Tuning a minibinder against Immunity protein 53

The target is Immunity protein 53 of a polymorphic toxin system, possibly just one domain of it: MSIELKNSEGLEFYFSNIGWAFYLNIAIEYGWKEKGTLPPEGWEGQWNGAYDISEGQLVSEADAKNMASALEAYLVDPNKINVAKAMAKEFEKVCIPVDVDENDREFLTEYISFAKKSEFRIW

The starting minibinder has 63 residues: HIFSFANASPAALVRFFRAIVKDAEGDKELVEKAKKYMLETAKEEYRPELRKAFDEIIDKYLN

Computed backbone of the complex, before any changes:
Amino acid sequence: MSIELKNSEGLEFYFSNIGWAFYLNIAIEYGWKEKGTLPPEGWEGQWNGAYDISEGQLVSEADAKNMASALEAYLVDPNKINVAKAMAKEFEKVCIPVDVDENDREFLTEYISFAKKSEFRIW
Amino acid sequence: HIFSFANASPAALVRFFRAIVKDAEGDKELVEKAKKYMLETAKEEYRPELRKAFDEIIDKYLN
């Protein structure tokens, strides 16, 4: 089960569902101002701005860069493990164990590089 | 400032709940515990819209 991100150049990046939610929240803690996604092409009716559904909705270039900058701030924070543990503790309150990955630098560096290139759609 | 479900927006809570349900792999007990805790923790003014959204998510992924 995964979240697929795909940009206009055909590059792809993948998260688990929980991982995507986890790092969206980390990004918020580090200054990401979520503006909401834009509706997928051909969408009729009201759009809710969701990041966590798979409809082909658009994360704008500015929004993607803002999230990437927030995650860069997280990666250089000497306290990042304590922030990640606090977030994981909220998930434990709903009986979802989230292992804090102390070695997420390589994974997030790759996402940050992806998100800085262009807007992307969530599939 | 530390993130908590008590301070989260309705949109953020819906996002978290959807991720929980998508990964629960049909574990209805887990989903019901999460629903109860999140609704009890959320601000009272958000509870009607959250309950509706959470029930729609459950219907989509578990039923």

The site is mostly helical. The binder's first helix lies against target residues from Asn17 to Asn25 and reaches the acidic Glu34 and Asp52. Its opening loop sits by target Met87 and Glu90, and its second helix covers target Val94, Cys95 and Ile96. All structures and outcomes here are computed, not measured. Each mutant is compared with the template, meaning the best design so far, and replaces it only if predicted to bind better.

The first mutant changes Ala19 to Val in helix 1, where the alanine rests against target Ile18. This decreases predicted affinity. The mutant has no reliable bound model, but a branched side chain may be too bulky here, and valine also suits helices less well.

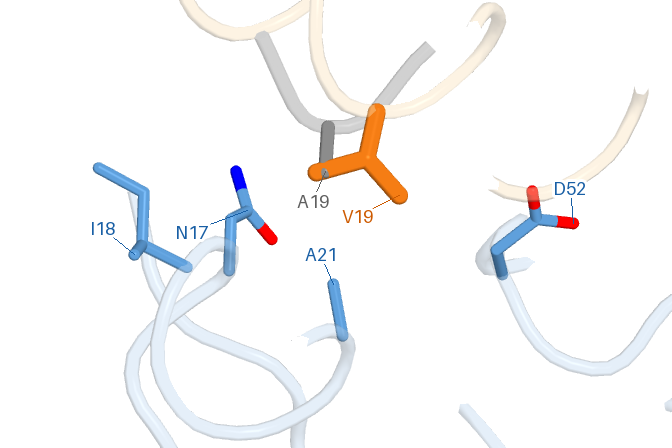
Ala19 to Val, with the old side chain gray, the new one orange, and target Asn17, Ile18, Ala21 and Asp52 blue. Only one of the repeated predictions is pictured each time, with dashes for its possible hydrogen bonds; the text follows the consensus of the predictions, so the two can differ.

Phe5 to Lys comes paired with Arg18 to Ile. Binder Phe5 lies on target Glu90 and Val94, with a backbone hydrogen bond to Glu90, while Arg18 touches target Ile53 and forms a salt bridge with Asp52. The mutant is expected to fall short of the template. Its placement is uncertain, and losing either the ring or the charge pair could be responsible.

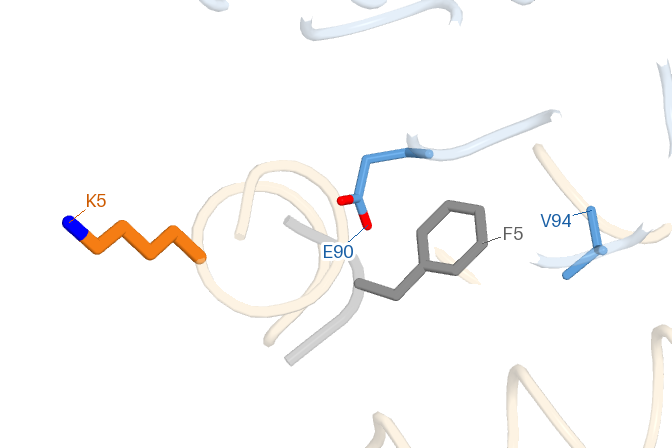
Phe5 to Lys, overlaid on the template's pose beside target Glu90 and Val94.

Asp23 to Glu lengthens a helix 1 residue that hydrogen bonds to target Asn17 and the backbone of Ile18. It is predicted to be detrimental to binding. No dependable complex emerges, though the extra methylene plausibly upsets those bonds in this template.

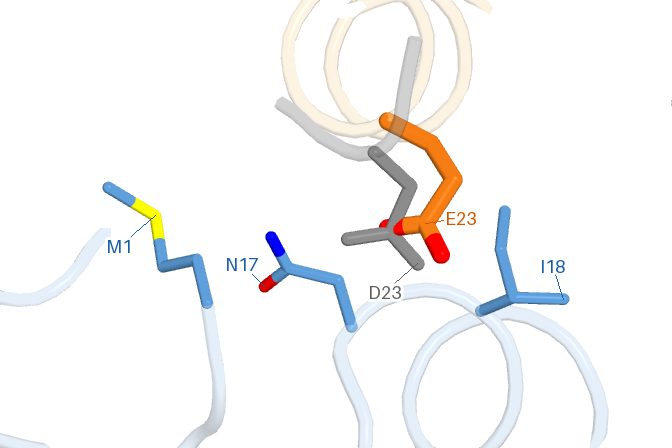
Asp23 to Glu near target Met1, Asn17 and Ile18.

Phe5 to Tyr adds a hydroxyl to the ring on target Glu90 and Val94, while Leu30 to Ile reshapes a helix 2 contact with target Cys95 and Ile96. The computed consequence is a loss in binding. With the geometry unresolved, neither of these conservative mutations can be singled out.

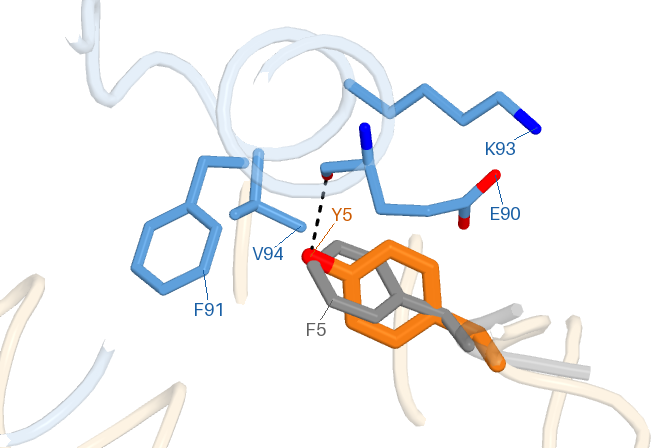
Phe5 to Tyr among target Glu90, Phe91, Lys93 and Val94.

Arg15 to His replaces a helix 1 residue that leans on target Leu24 and Asp52 and pairs with Glu34. This is likely a setback. The new contacts are unclear, but histidine, shorter and mostly neutral, probably cannot keep the salt bridge.

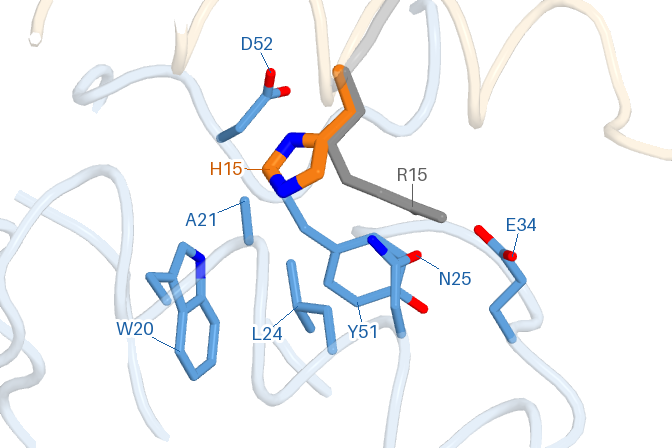
Arg15 to His, overlaid on the template's pose near target Leu24, Glu34 and Asp52.

Lys22 to Asn shortens a helix 1 side chain that touches target Asn17 and hydrogen bonds to the backbone of Asp52. It is expected to weaken the complex. The mutant cannot be placed with confidence, and asparagine may simply lack the reach.

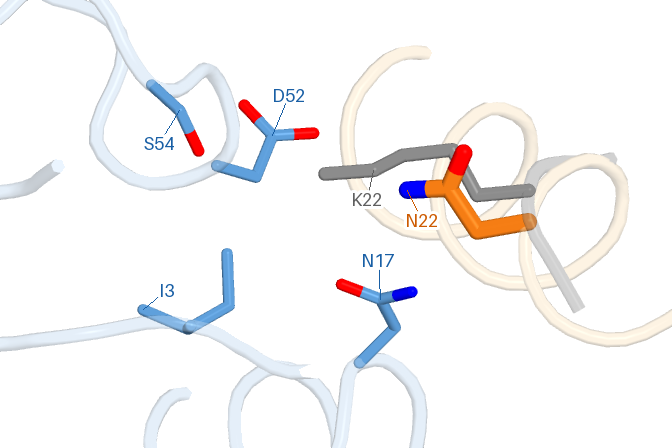
Lys22 to Asn, overlaid on the template's pose by target Asn17 and Asp52.

His1 to Asn alters the binder's first residue, which only grazes target Glu29. Predicted affinity increases, and this mutant becomes the template. Asn1 is just as peripheral, so the contacts do not explain the gain.

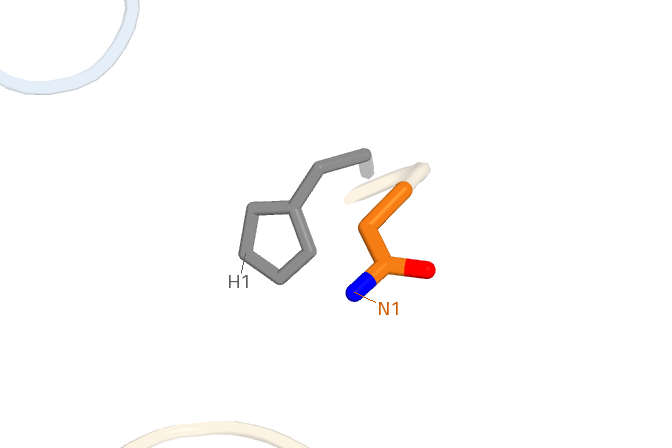
His1 to Asn, with no target residue close enough to be drawn.

Ser4 to Arg enlarges a loop residue in marginal contact with target Glu90. The mutant is expected to fall far short of the template. It has no convincing bound arrangement. Despite the acids nearby, the loop may have no room for arginine.

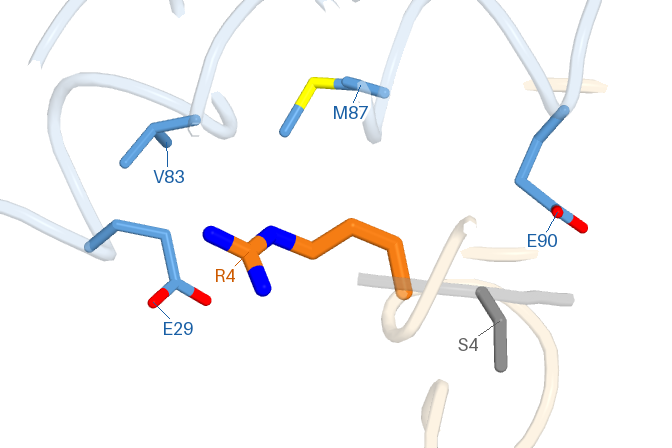
Ser4 to Arg, overlaid on the template's pose near target Glu29, Val83, Met87 and Glu90.

Phe16 to Asn removes a helix 1 ring that sits against target Ala21, Asn25 and Phe91. It is predicted to be highly beneficial and is carried forward. Binder Asn16 hydrogen bonds to target Asn25. Binder Phe3 leaves target Glu90 for Asn25 and Ile28 and gains a backbone hydrogen bond to Glu29, while binder Ala19 loses touch with target Asn17 and Ile18. Removing the ring may let the opening loop settle against this target helix.

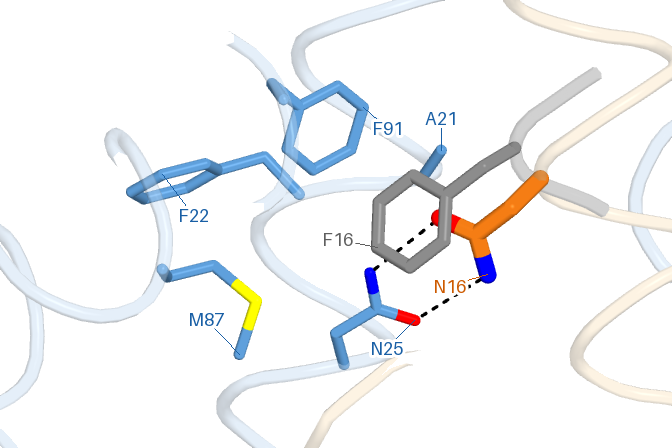
Phe16 to Asn facing target Ala21, Asn25, Met87 and Phe91.

Phe5 to Glu puts an acid in place of the ring on target Glu90 and Val94. The result is a large predicted loss, with no trustworthy pose. Repulsion from Glu90 may contribute, but mutants carrying Lys or Tyr here also lose, which would fit a preference for a plain hydrophobic ring.

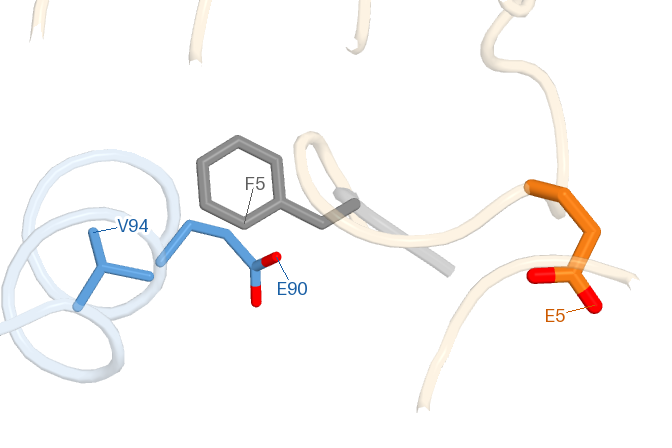
Phe5 to Glu, overlaid on the template's pose beside target Glu90 and Val94.

Asp23 to Ser is combined with Leu30 to Lys. In this template Asp23 just rests on target Ile18, and Leu30 covers target Cys95 and Ile96. The pair is likely a step backward. Ser23 keeps its contact, but Lys30 retains only Cys95. A charge probably suits that hydrophobic patch poorly, although the serine may share the blame.

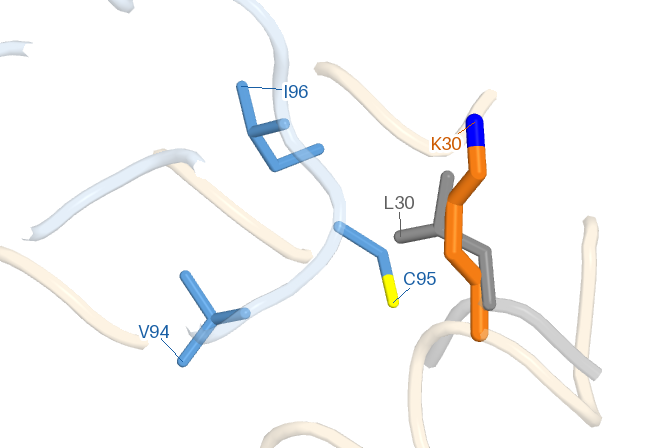
Leu30 to Lys beside target Val94, Cys95 and Ile96.

Ala34 to Phe and Tyr61 to Trp enlarge a helix 2 residue against target Val94 and a helix 3 residue that scarcely reaches target Met1. Together they are expected to weaken the complex greatly. No clear binding mode results. Crowding at position 34 is a reasonable guess, but that mutation is not tested alone.

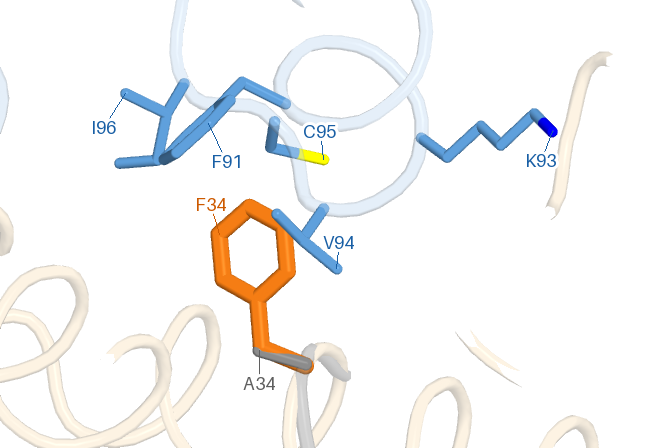
Ala34 to Phe, overlaid on the template's pose near target Phe91, Val94 and Ile96.

Asn16 to Phe, with Lys22 to Leu, replaces the residues that hydrogen bond to target Asn25 and the Asp52 backbone, respectively. Modelled affinity decreases. The ring regains its old partners, binder Ala19 and Ile20 gain packing, and Leu22 touches only target Asn17. Binder Phe3, however, loses target Asn25, Ile28 and Glu29, which supports the idea that a ring at position 16 displaces the loop.

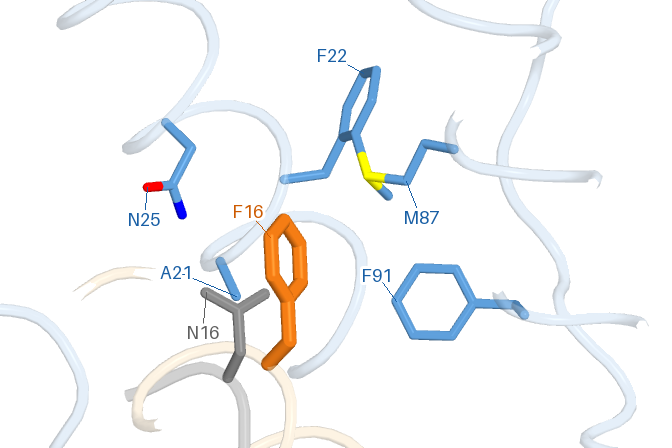
Asn16 to Phe facing target Ala21, Asn25, Met87 and Phe91.

Phe3 to Asn comes with Asp23 to Lys. Phe3 lies on target Asn25, Ile28 and Met87, with its backbone bonded to Glu29, and Asp23 touches target Ile18. The mutant is expected to bind far less well than the template. Its position is unresolved, so the cause could be the lost aromatic anchor, the reversed charge, or both.

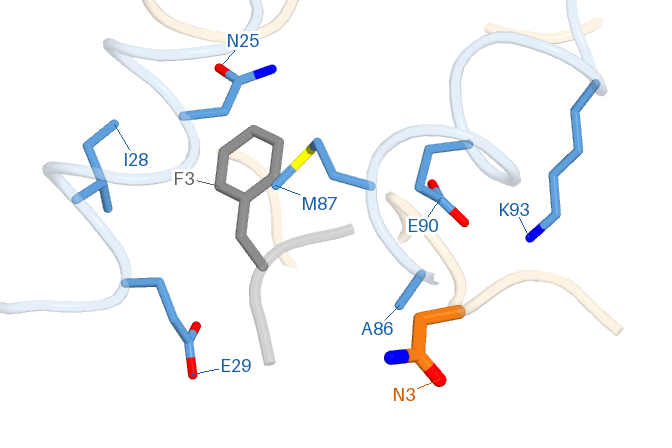
Phe3 to Asn, overlaid on the template's pose near target Asn25, Ile28, Glu29 and Met87.

Lys22 to Leu and Asp23 to Glu change neighbours, the first contacting target Asn17 and Asp52 and the second Ile18. The pair is predicted to be beneficial and joins the template. Leu22 gives up the Asp52 hydrogen bond but meets target Met1 as well as Asn17, Glu23 spans target Ile18 and Ile96, and binder Ile20 picks up target Phe91. Broader packing may explain the gain. Both mutations appear in earlier losing mutants, so context seems to matter: Asp23, for instance, no longer has its original hydrogen bonds to lose.

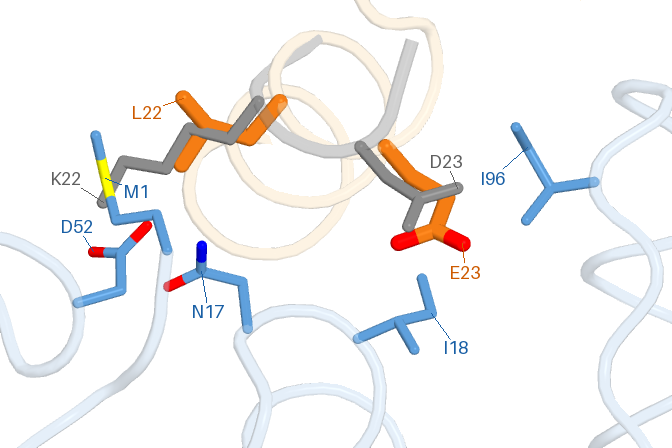
Lys22 to Leu and Asp23 to Glu with target Met1, Asn17, Ile18, Asp52 and Ile96.

Ile2 to Tyr and Phe3 to Trp both fall in the opening loop, where Ile2 only brushes target Glu29 and Phe3 covers target Asn25, Ile28 and Met87. This is likely an improvement, and both are kept. Trp3 preserves the phenylalanine's contacts, while Tyr2 lies across target Glu29, Val83 and Ala86 and hydrogen bonds to Asn79. The larger footprint seems to outweigh a lost hydrogen bond from binder Arg15 to target Asn25, though the credit cannot be divided between the mutations.

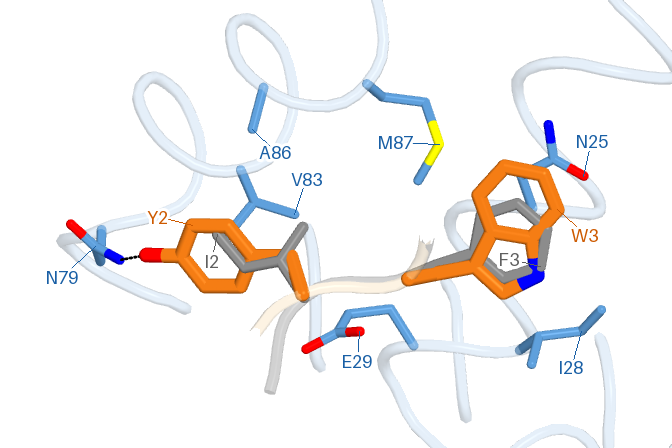
Ile2 to Tyr and Phe3 to Trp with target Asn25, Ile28, Glu29, Asn79, Val83, Ala86 and Met87.

Tyr2 to Trp swaps the ring that contacts target Glu29, Asn79, Val83 and Ala86 for a larger one. This is expected to weaken the complex. Trp2 keeps only Glu29, suggesting that tyrosine's shape and hydroxyl matter more than ring size.

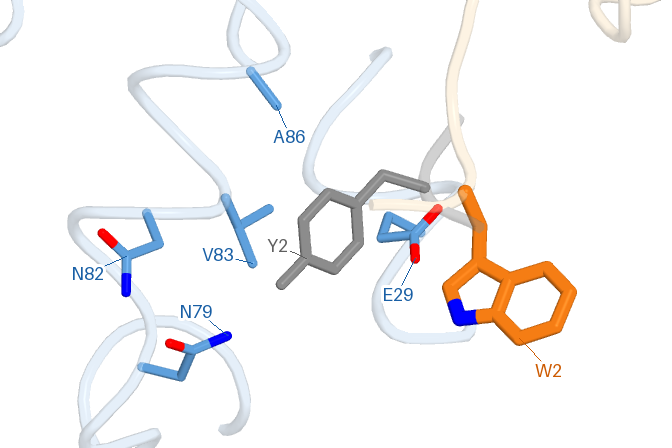
Tyr2 to Trp near target Glu29, Asn79, Val83 and Ala86.

The best design overall carries His1 to Asn, Ile2 to Tyr, Phe3 to Trp, Phe16 to Asn, Lys22 to Leu and Asp23 to Glu. It has a confidently modelled interface and is predicted to bind far better than the start: NYWSFANASPAALVRNFRAIVLEAEGDKELVEKAKKYMLETAKEEYRPELRKAFDEIIDKYLN

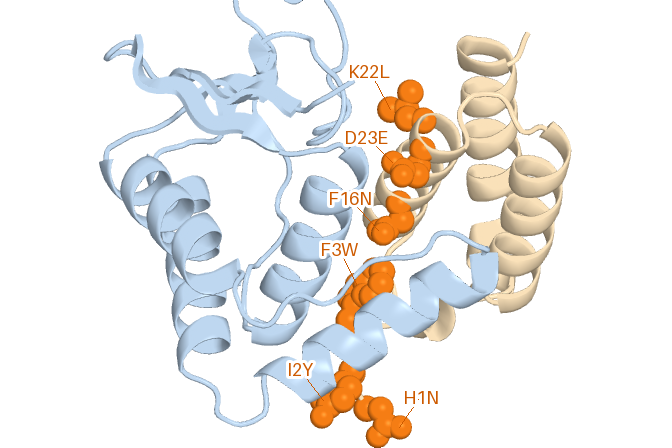
The final complex, with the target pale blue, the binder pale orange and the side chains that differ from the start as orange spheres.

For this target, the predictions favor an aromatic opening loop on the binder: Tyr2 reaching target Asn79 and Val83, Trp3 over target Ile28 and Met87, and Phe5 on target Glu90 and Val94. In helix 1 they favor Arg15 and Arg18 opposite target Glu34 and Asp52, and a small, polar Asn16 that bonds to target Asn25 and appears to leave room for the loop. With Asn16 in place, Leu22 and Glu23 are favored as a pair. Binder Ile20, Leu30, Ala34 and Tyr37 supply nonpolar cover for the target patch from Phe91 to Ile96.

The predictions argue against an acid at binder position 5, Trp at 2, Phe at 16, His at 15, Asn at 22, and added bulk at 4 or 19. Bulk at 34 and charge at 30 also look risky, though that evidence comes only from paired mutations.